Tuning a minibinder against a DUF2812 domain

The target was a DUF2812 domain-containing protein from Proteiniclasticum sp. QWL-01, and the binder was a 64-residue miniprotein. Every structure and binding outcome here came from prediction, and none was measured.

Target sequence: MMKKFKLYYDKDKEEAFLNDMSAKGYAMKRFFLGMYTFENCQPNEYTYRVDLISDKTVEQRNELYDLIRDSGGELVQTWGIWAIFRKKGNFELYTDPESQIK

Starting design: QLNLSQFSSSTLVKMARAVKRLIANGLKEPVEMDLEKEEEEEDYTEEEAKEIILIYYRLRMNQQ

Co-folded model of the target and the binder:
Amino acid sequence: MMKKFKLYYDKDKEEAFLNDMSAKGYAMKRFFLGMYTFENCQPNEYTYRVDLISDKTVEQRNELYDLIRDSGGELVQTWGIWAIFRKKGNFELYTDPESQIK
Amino acid sequence: QLNLSQFSSSTLVKMARAVKRLIANGLKEPVEMDLEKEEEEEDYTEEEAKEIILIYYRLRMNQQ
Repeated sequence: MMKKFKLYYDKDKEEAFLNDMSAKGYAMKRFFLGMYTFENCQPNEYTYRVDLISDKTVEQRNELYDLIRDSGGELVQTWGIWAIFRKKGNFELYTDPESQIK
Repeated sequence: QLNLSQFSSSTLVKMARAVKRLIANGLKEPVEMDLEKEEEEEDYTEEEAKEIILIYYRLRMNQQ
């Protein structure tokens, strides 16, 4: 279990941080007031997205969560109007096949 | 219900310093807290630190 203390107020910068941690083999487990707790994972096992959901009604938020879940993702955590989602692998349905150039 | 009992007094002061730095930069630049760094002079009592940390809690909850 690994912990990092960082304060973010910019969804794009927090998203980049979480994706950088995933690239290093650390998956976010929880967030509390600047403390992120991580578990080990395969490098780049997850791709993260951070959204601000203040523009959404409760019903619209639930529709978003359902859409994310139906696409193979999951809600990791909310904190008020901040929502953190992740999916295994890339957010696209396909990845480039490994090239056999040798 | 914000439960801060998991953090030591010295950790709370470090967190409060980080929150103040974030506010001073207009919430634009992330602030990293180095838990292994030795404390400089203490700026805040534990009670003051908790109040400052609550500012970040409220900012994050509402953003507006």

In the starting model, the binder's short strand paired with a target strand, with binder V31 and M33 making backbone hydrogen bonds to target L7 and F5. The binder's first helix rested on target L7, and its N-terminal loop covered target F32, L33 and M35. The second helix ran past target L33 toward Y9, W79 and W82, while binder E29 formed a salt bridge with target K13. Each trial mutated the best design so far, called the parent, and was compared with it.

Trial 1. The first mutation was R60→S, in the binder's second helix. The arginine had formed a salt bridge with target E14, hydrogen-bonded to target Y8 and W82, and lain against target F31, W79 and W82. The prediction flagged R60→S as probably far tighter than the parent. The serine touched and hydrogen-bonded to target W79, and its backbone paired with that of target I81. Binder L22 also reached target L7. Arginine's many contacts may have come at a price, since a long, charged side chain is costly to bury among aromatic rings. This variant became the parent.

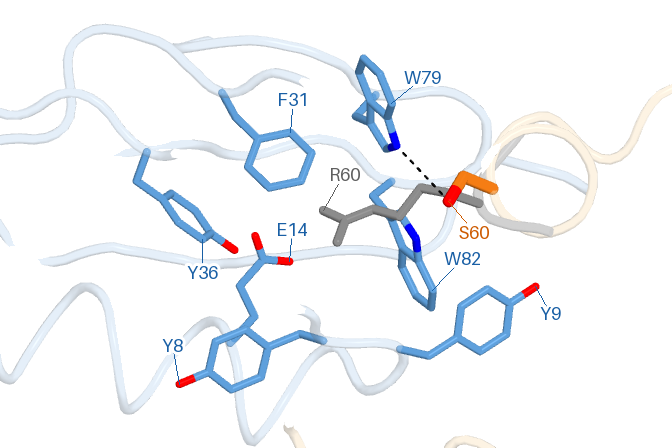
R60→S beside target Y8, E14, F31, W79 and W82, with the old side chain gray, the new one orange and target residues blue. Here and below, any dashes link polar atoms that lie close in one sampled model; the text goes by what most predictions agree on, which may be fewer bonds.

Trial 2. Next came P30→D and N62→Y, both in binder loops. The proline, just before the binder's strand, had rested on target K6 and Y8, and the asparagine on target I81. With these mutations in the binder, predicted affinity fell sharply. The aspartate kept only target Y8, and the tyrosine hardly grazed target I81. Losing proline's rigidity may have loosened the approach to the strand, but either mutation could have been responsible. Neither was kept.

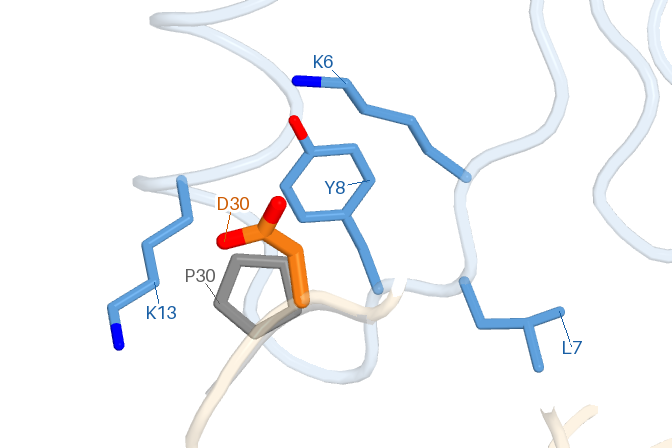
P30→D with target K6, L7, Y8 and K13.

Trial 3. M15→A shortened a side chain in the binder's first helix that had touched target F5 and L33. Following this mutation, the binder was predicted to bind much more weakly. The alanine still met target F5 but no longer reached L33. Methionine probably filled space between those hydrophobic residues that a methyl group left empty. The parent kept M15.

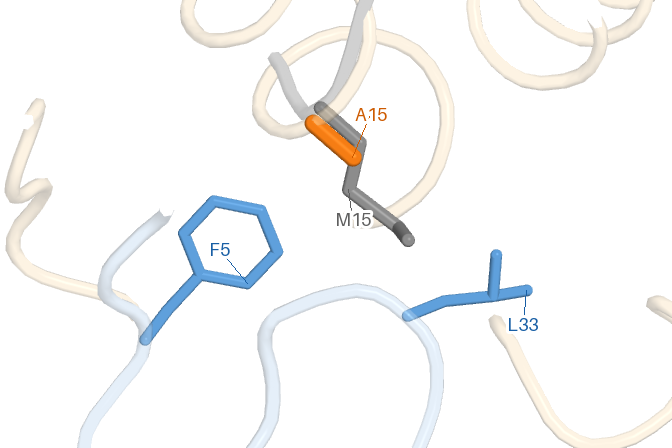
M15→A with target F5 and L33.

Trial 4. This trial combined L22→F in the first helix with E41→K in a loop. The leucine had touched target L7, while the glutamate had no lasting contact with the target. As for this pair, the binder ended up binding better in the prediction. The phenylalanine spread across target L7, Y8 and Y9, and the lysine stayed off the interface. Binder V31 gained packing on target L7, though binder M15 lost target L33 and the salt bridge from binder E29 to target K13 disappeared. A broad ring meeting the tyrosines was the likelier explanation, but this trial could not separate the mutations. Both were carried forward.

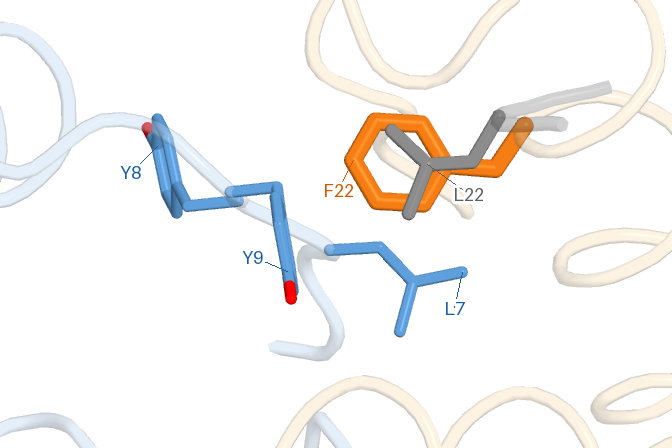
L22→F with target L7, Y8 and Y9.

Trial 5. A18→I enlarged a residue in the binder's first helix that had sat against target F5. The model indicated that it probably impaired binding severely. The isoleucine touched both target F5 and L7, but binder V31 lost its packing on L7. The branched side chain may have crowded the paired strands, so that its new contact displaced an existing one. The alanine stayed.

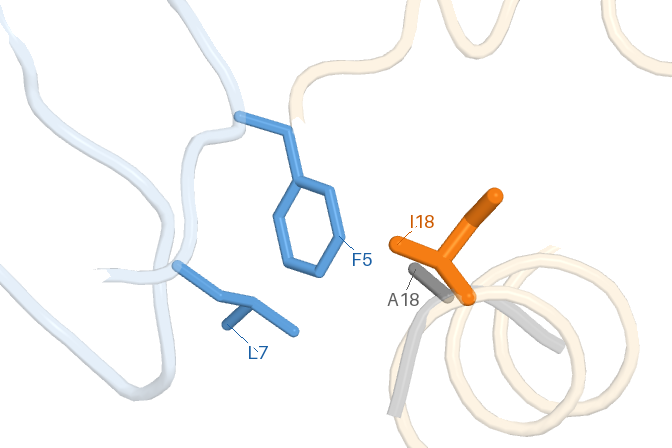
A18→I with target F5 and L7.

Trial 6. L2→Y in the N-terminal loop was paired with I53→R in the second helix. The leucine had covered target F32 and L33, and the isoleucine had also leaned on target L33. What this variant did to predicted binding was reduce it drastically. The model found no placement it could trust, so there were no new contacts to read. Bringing a hydroxyl and a positive charge to a greasy patch was a plausible cause, though their separate effects were unknown. Both mutations were dropped.

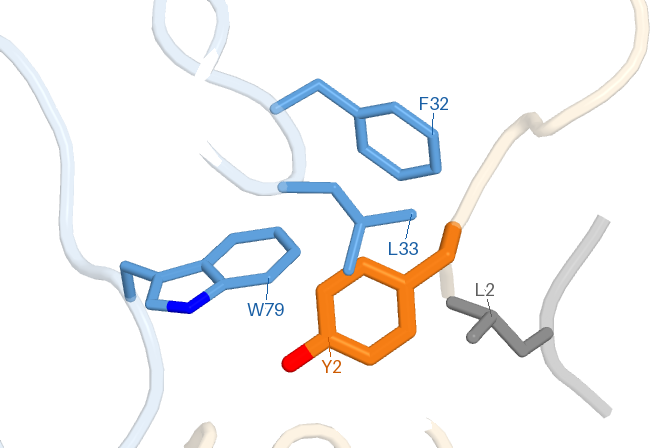
L2→Y near target F32, L33 and W79, with the variant laid onto the parent's pose.

Trial 7. P30→A changed the binder's loop proline on its own. In this parent, it had touched target Y8 and K13. The mutation was flagged as probably looser than the parent. The alanine held on to target Y8 but lost K13. Like aspartate before it, alanine lacked the ring that both offers a packing surface and restrains the backbone, which might explain the decline. The proline was retained.

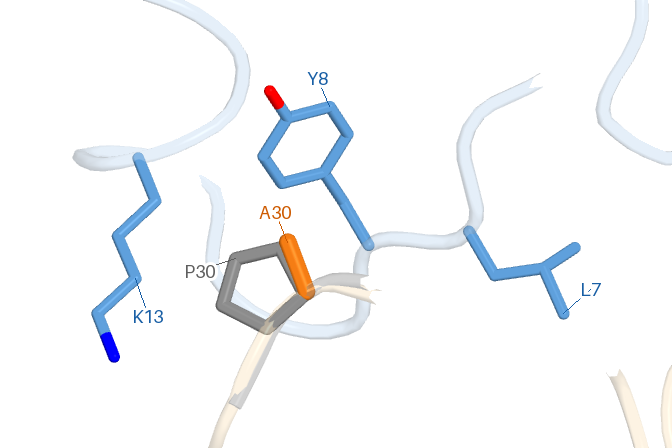
P30→A with target L7, Y8 and K13.

Trial 8. A18→I returned, now alongside the loop mutation E29→Q. The alanine had contacted target F5, and the glutamate had only brushed target K13. When both went into the binder, computed affinity dropped steeply. No reliable bound arrangement emerged. Isoleucine alone had already done comparable harm, so it could account for the result, leaving the glutamine's effect unresolved. The parent was unchanged.

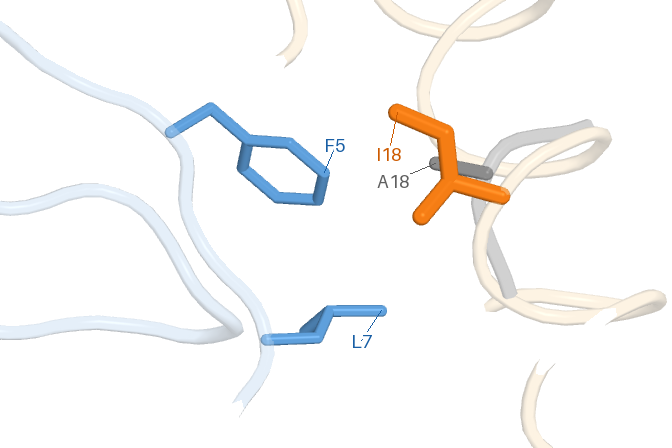
A18→I with target F5 and L7.

Trial 9. The mutations here were K28→R in a loop and I53→V in the second helix. The lysine had hydrogen-bonded to target K13 through its backbone, and the isoleucine had packed against target L33. Following these swaps, the binder was expected to bind about as strongly as before. Both contacts survived. A backbone bond depends little on the side chain, and valine apparently offered enough hydrophobic surface for target L33. With no clear gain, neither was adopted.

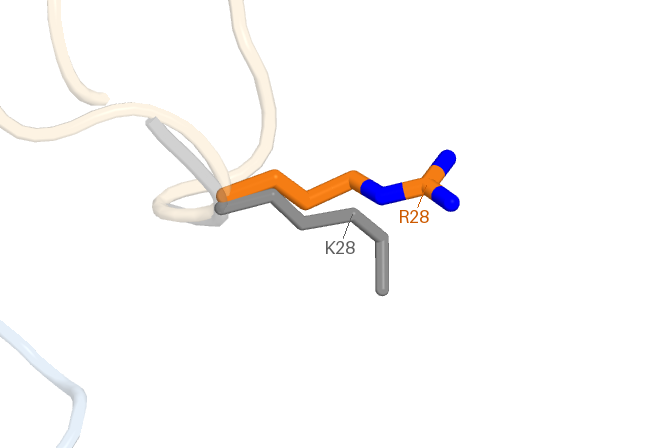
K28→R, with no target residue close enough to be drawn.

Trial 10. Q6→G in the N-terminal loop came with A18→V in the first helix. The glutamine had lain on target F32, and the alanine on target F5. As for this variant, the modelled binder ended up binding far worse. Glycine made no stable contact, while valine still touched target F5. Valine may have crowded the site as isoleucine seemed to, but glycine also removed a contact and probably made the loop floppier, so the cause was unclear. Both were discarded.

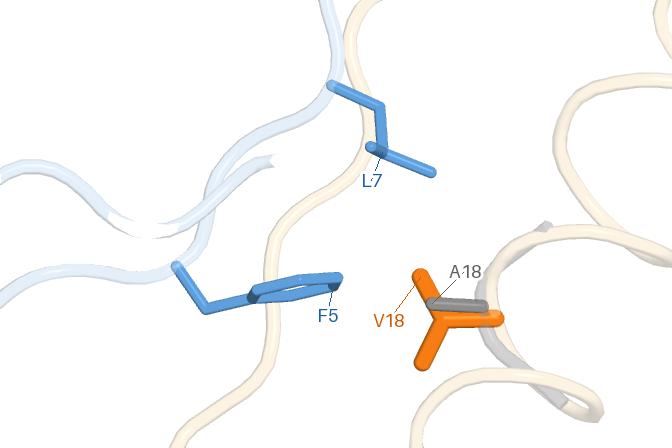
A18→V with target F5 and L7.

Trial 11. Y56→W and Y57→H changed neighbors in the binder's second helix. Y56 had touched target L7 and L33, and Y57 had touched target L33 and W79. Together they probably improved binding, according to the model. The tryptophan kept the old contacts, reached target Y9 and hydrogen-bonded to the backbone of target L33. The histidine kept the same partners as before. Farther along, binder S60 formed a backbone hydrogen bond to target W82, binder M61 took over its pairing with target I81, and binder N62 hydrogen-bonded to target Y9. Tryptophan's larger ring and NH donor seemed to suit the site, although histidine may have contributed too. The pair entered the parent.

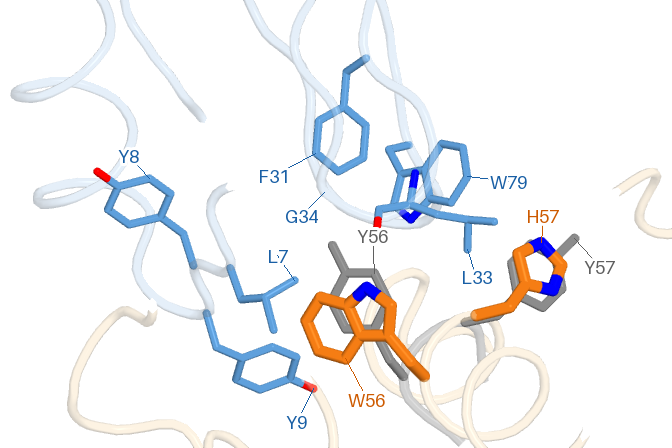
Y56→W and Y57→H with target L7, Y8, Y9, L33 and W79.

Trial 12. F22→L restored the original residue in the binder's first helix, where phenylalanine had spanned target L7, Y8 and Y9. What this did to computed binding was cut it sharply. The leucine reached only target L7. Binder V31 lost its packing on target L7, and binder W56 lost its hydrogen bond to target L33. This isolated the value of F22, whose ring probably helped seat the surrounding interface as well as covering the tyrosines. The phenylalanine stayed.

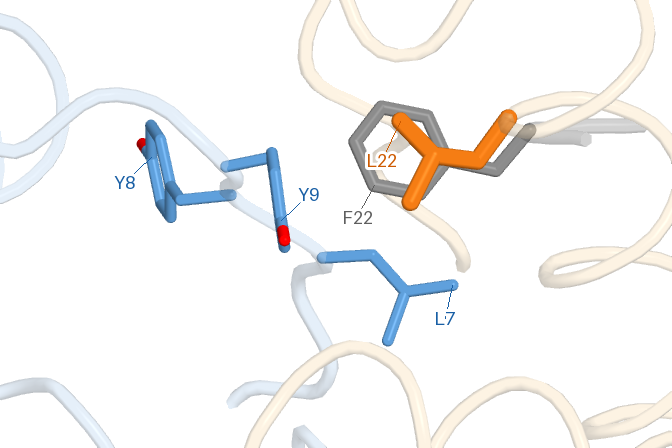
F22→L with target L7, Y8 and Y9.

Trial 13. F22→M in the first helix was joined by N62→L in the C-terminal loop. The phenylalanine had covered target L7, Y8 and Y9, while the asparagine had hydrogen-bonded to target Y9 and touched I81. This pair came out as probably looser than the parent. Methionine reached the same residues as phenylalanine, and leucine bonded to target Y9 through its backbone but left I81. Binder W56 lost both its contact with target Y9 and its bond to target L33. A flexible chain may have been a poorer support than a flat ring, but losing the asparagine could also have mattered. Neither mutation was kept.

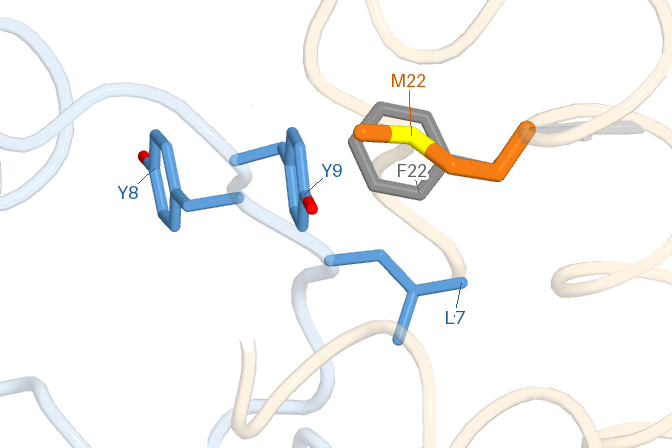
F22→M with target L7, Y8 and Y9.

Trial 14. W56→Y and S60→R put starting residues back into the second helix. The tryptophan had touched target L7, Y9 and L33 and bonded to the L33 backbone, and the serine had hydrogen-bonded to target W79 and W82. With both in the binder, predicted affinity fell a long way. The tyrosine lost target Y9 and bonded to the backbone of target Y8 instead of L33. Arginine regained its salt bridge with target E14, but binder M61 and N62 let go of target I81. The result agreed with the first trial and suggested that arginine disturbed the end of the helix, though the tyrosine may have shared the cost. The parent stood.

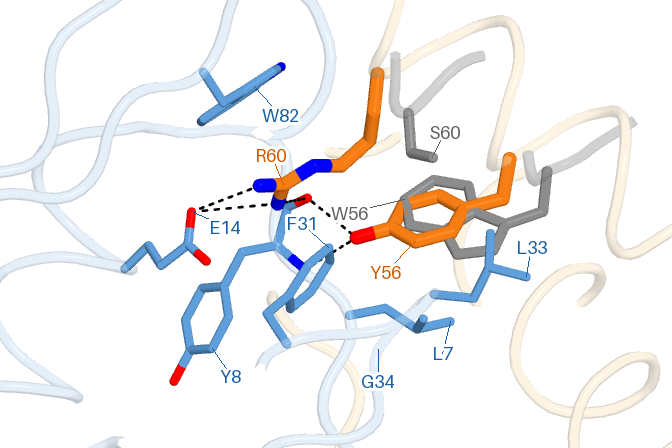
S60→R and W56→Y with target L7, Y8, E14, F31, L33 and W82.

Trial 15. I53→F placed a ring in the binder's second helix, where isoleucine had packed on target L33. Following this mutation, the binder was predicted to bind more weakly. Phenylalanine still touched target L33, and binder F7 and M15 gained contacts with target M35. The contacts did not explain the decline, although the earlier tolerance of valine hinted that a compact side chain fitted best. The isoleucine remained.

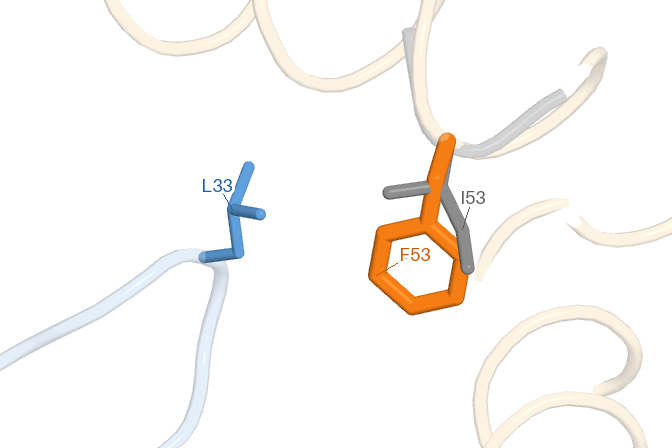
I53→F with target L33.

Trial 16. L2→F in the N-terminal loop accompanied S60→I in the second helix. The leucine had touched target F32 and L33, and the serine had hydrogen-bonded to target W79 and W82. As for this combination, the binder ended up far worse in predicted binding. Phenylalanine kept only target L33. Isoleucine packed on target W79 and paired with the I81 backbone, but lacked serine's hydrogen bonds, and binder M61 lost its hold on both those target residues. Extra bulk at either position could have been the cause. Both mutations were dropped.

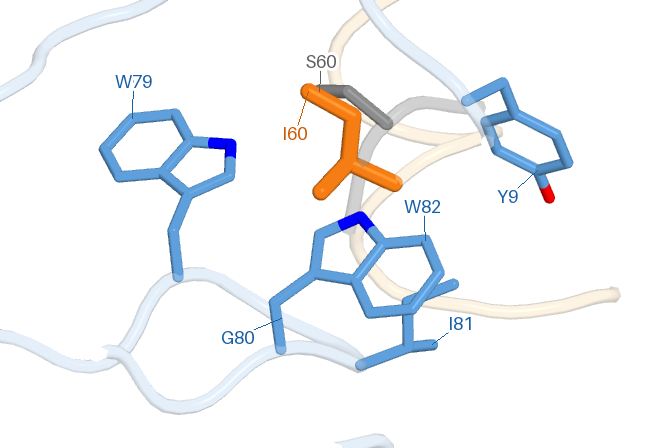
S60→I with target Y9, W79, G80, I81 and W82.

The best design overall was the one from trial 11, carrying L22→F, E41→K, Y56→W, Y57→H and R60→S. Its modelled interface was confident, and its predicted binding was far better than that of the starting design.

Final design: QLNLSQFSSSTLVKMARAVKRFIANGLKEPVEMDLEKEEEKEDYTEEEAKEIILIWHRLSMNQQ

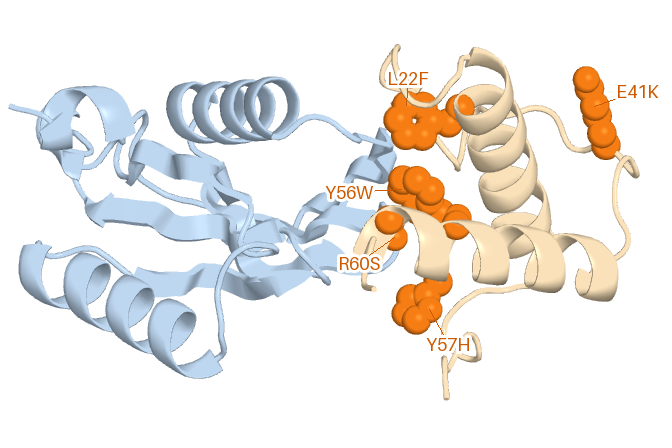
The whole final complex, with the target pale blue, the binder pale orange and the side chains that differ from the start shown as orange spheres.

For this target, the predictions favored a binder that paired its V31 and M33 backbone with target L7 and F5 and surrounded that pairing with well-fitted hydrophobic side chains. The clearest preferences on the binder were an aromatic F22 across target L7, Y8 and Y9, a long M15 and a small A18 beside target F5, a rigid P30 against target Y8, and a small, polar S60 by target W79. Binder W56 and H57 were favored as a pair around target L33. Binder position 53 accepted compact isoleucine or valine, and position 28, which bonded through its backbone, accepted lysine or arginine.

The predictions argued against shrinking binder M15, replacing F22 with leucine, removing P30, or adding bulk at positions 18 and 53. They also disfavored arginine at binder position 60, despite its salt bridge. Keeping binder L2, Q6 and N62 looked prudent, though each was changed only alongside another mutation. Throughout, a side chain that fitted its space was a better guide to predicted binding than one that simply touched more of the target.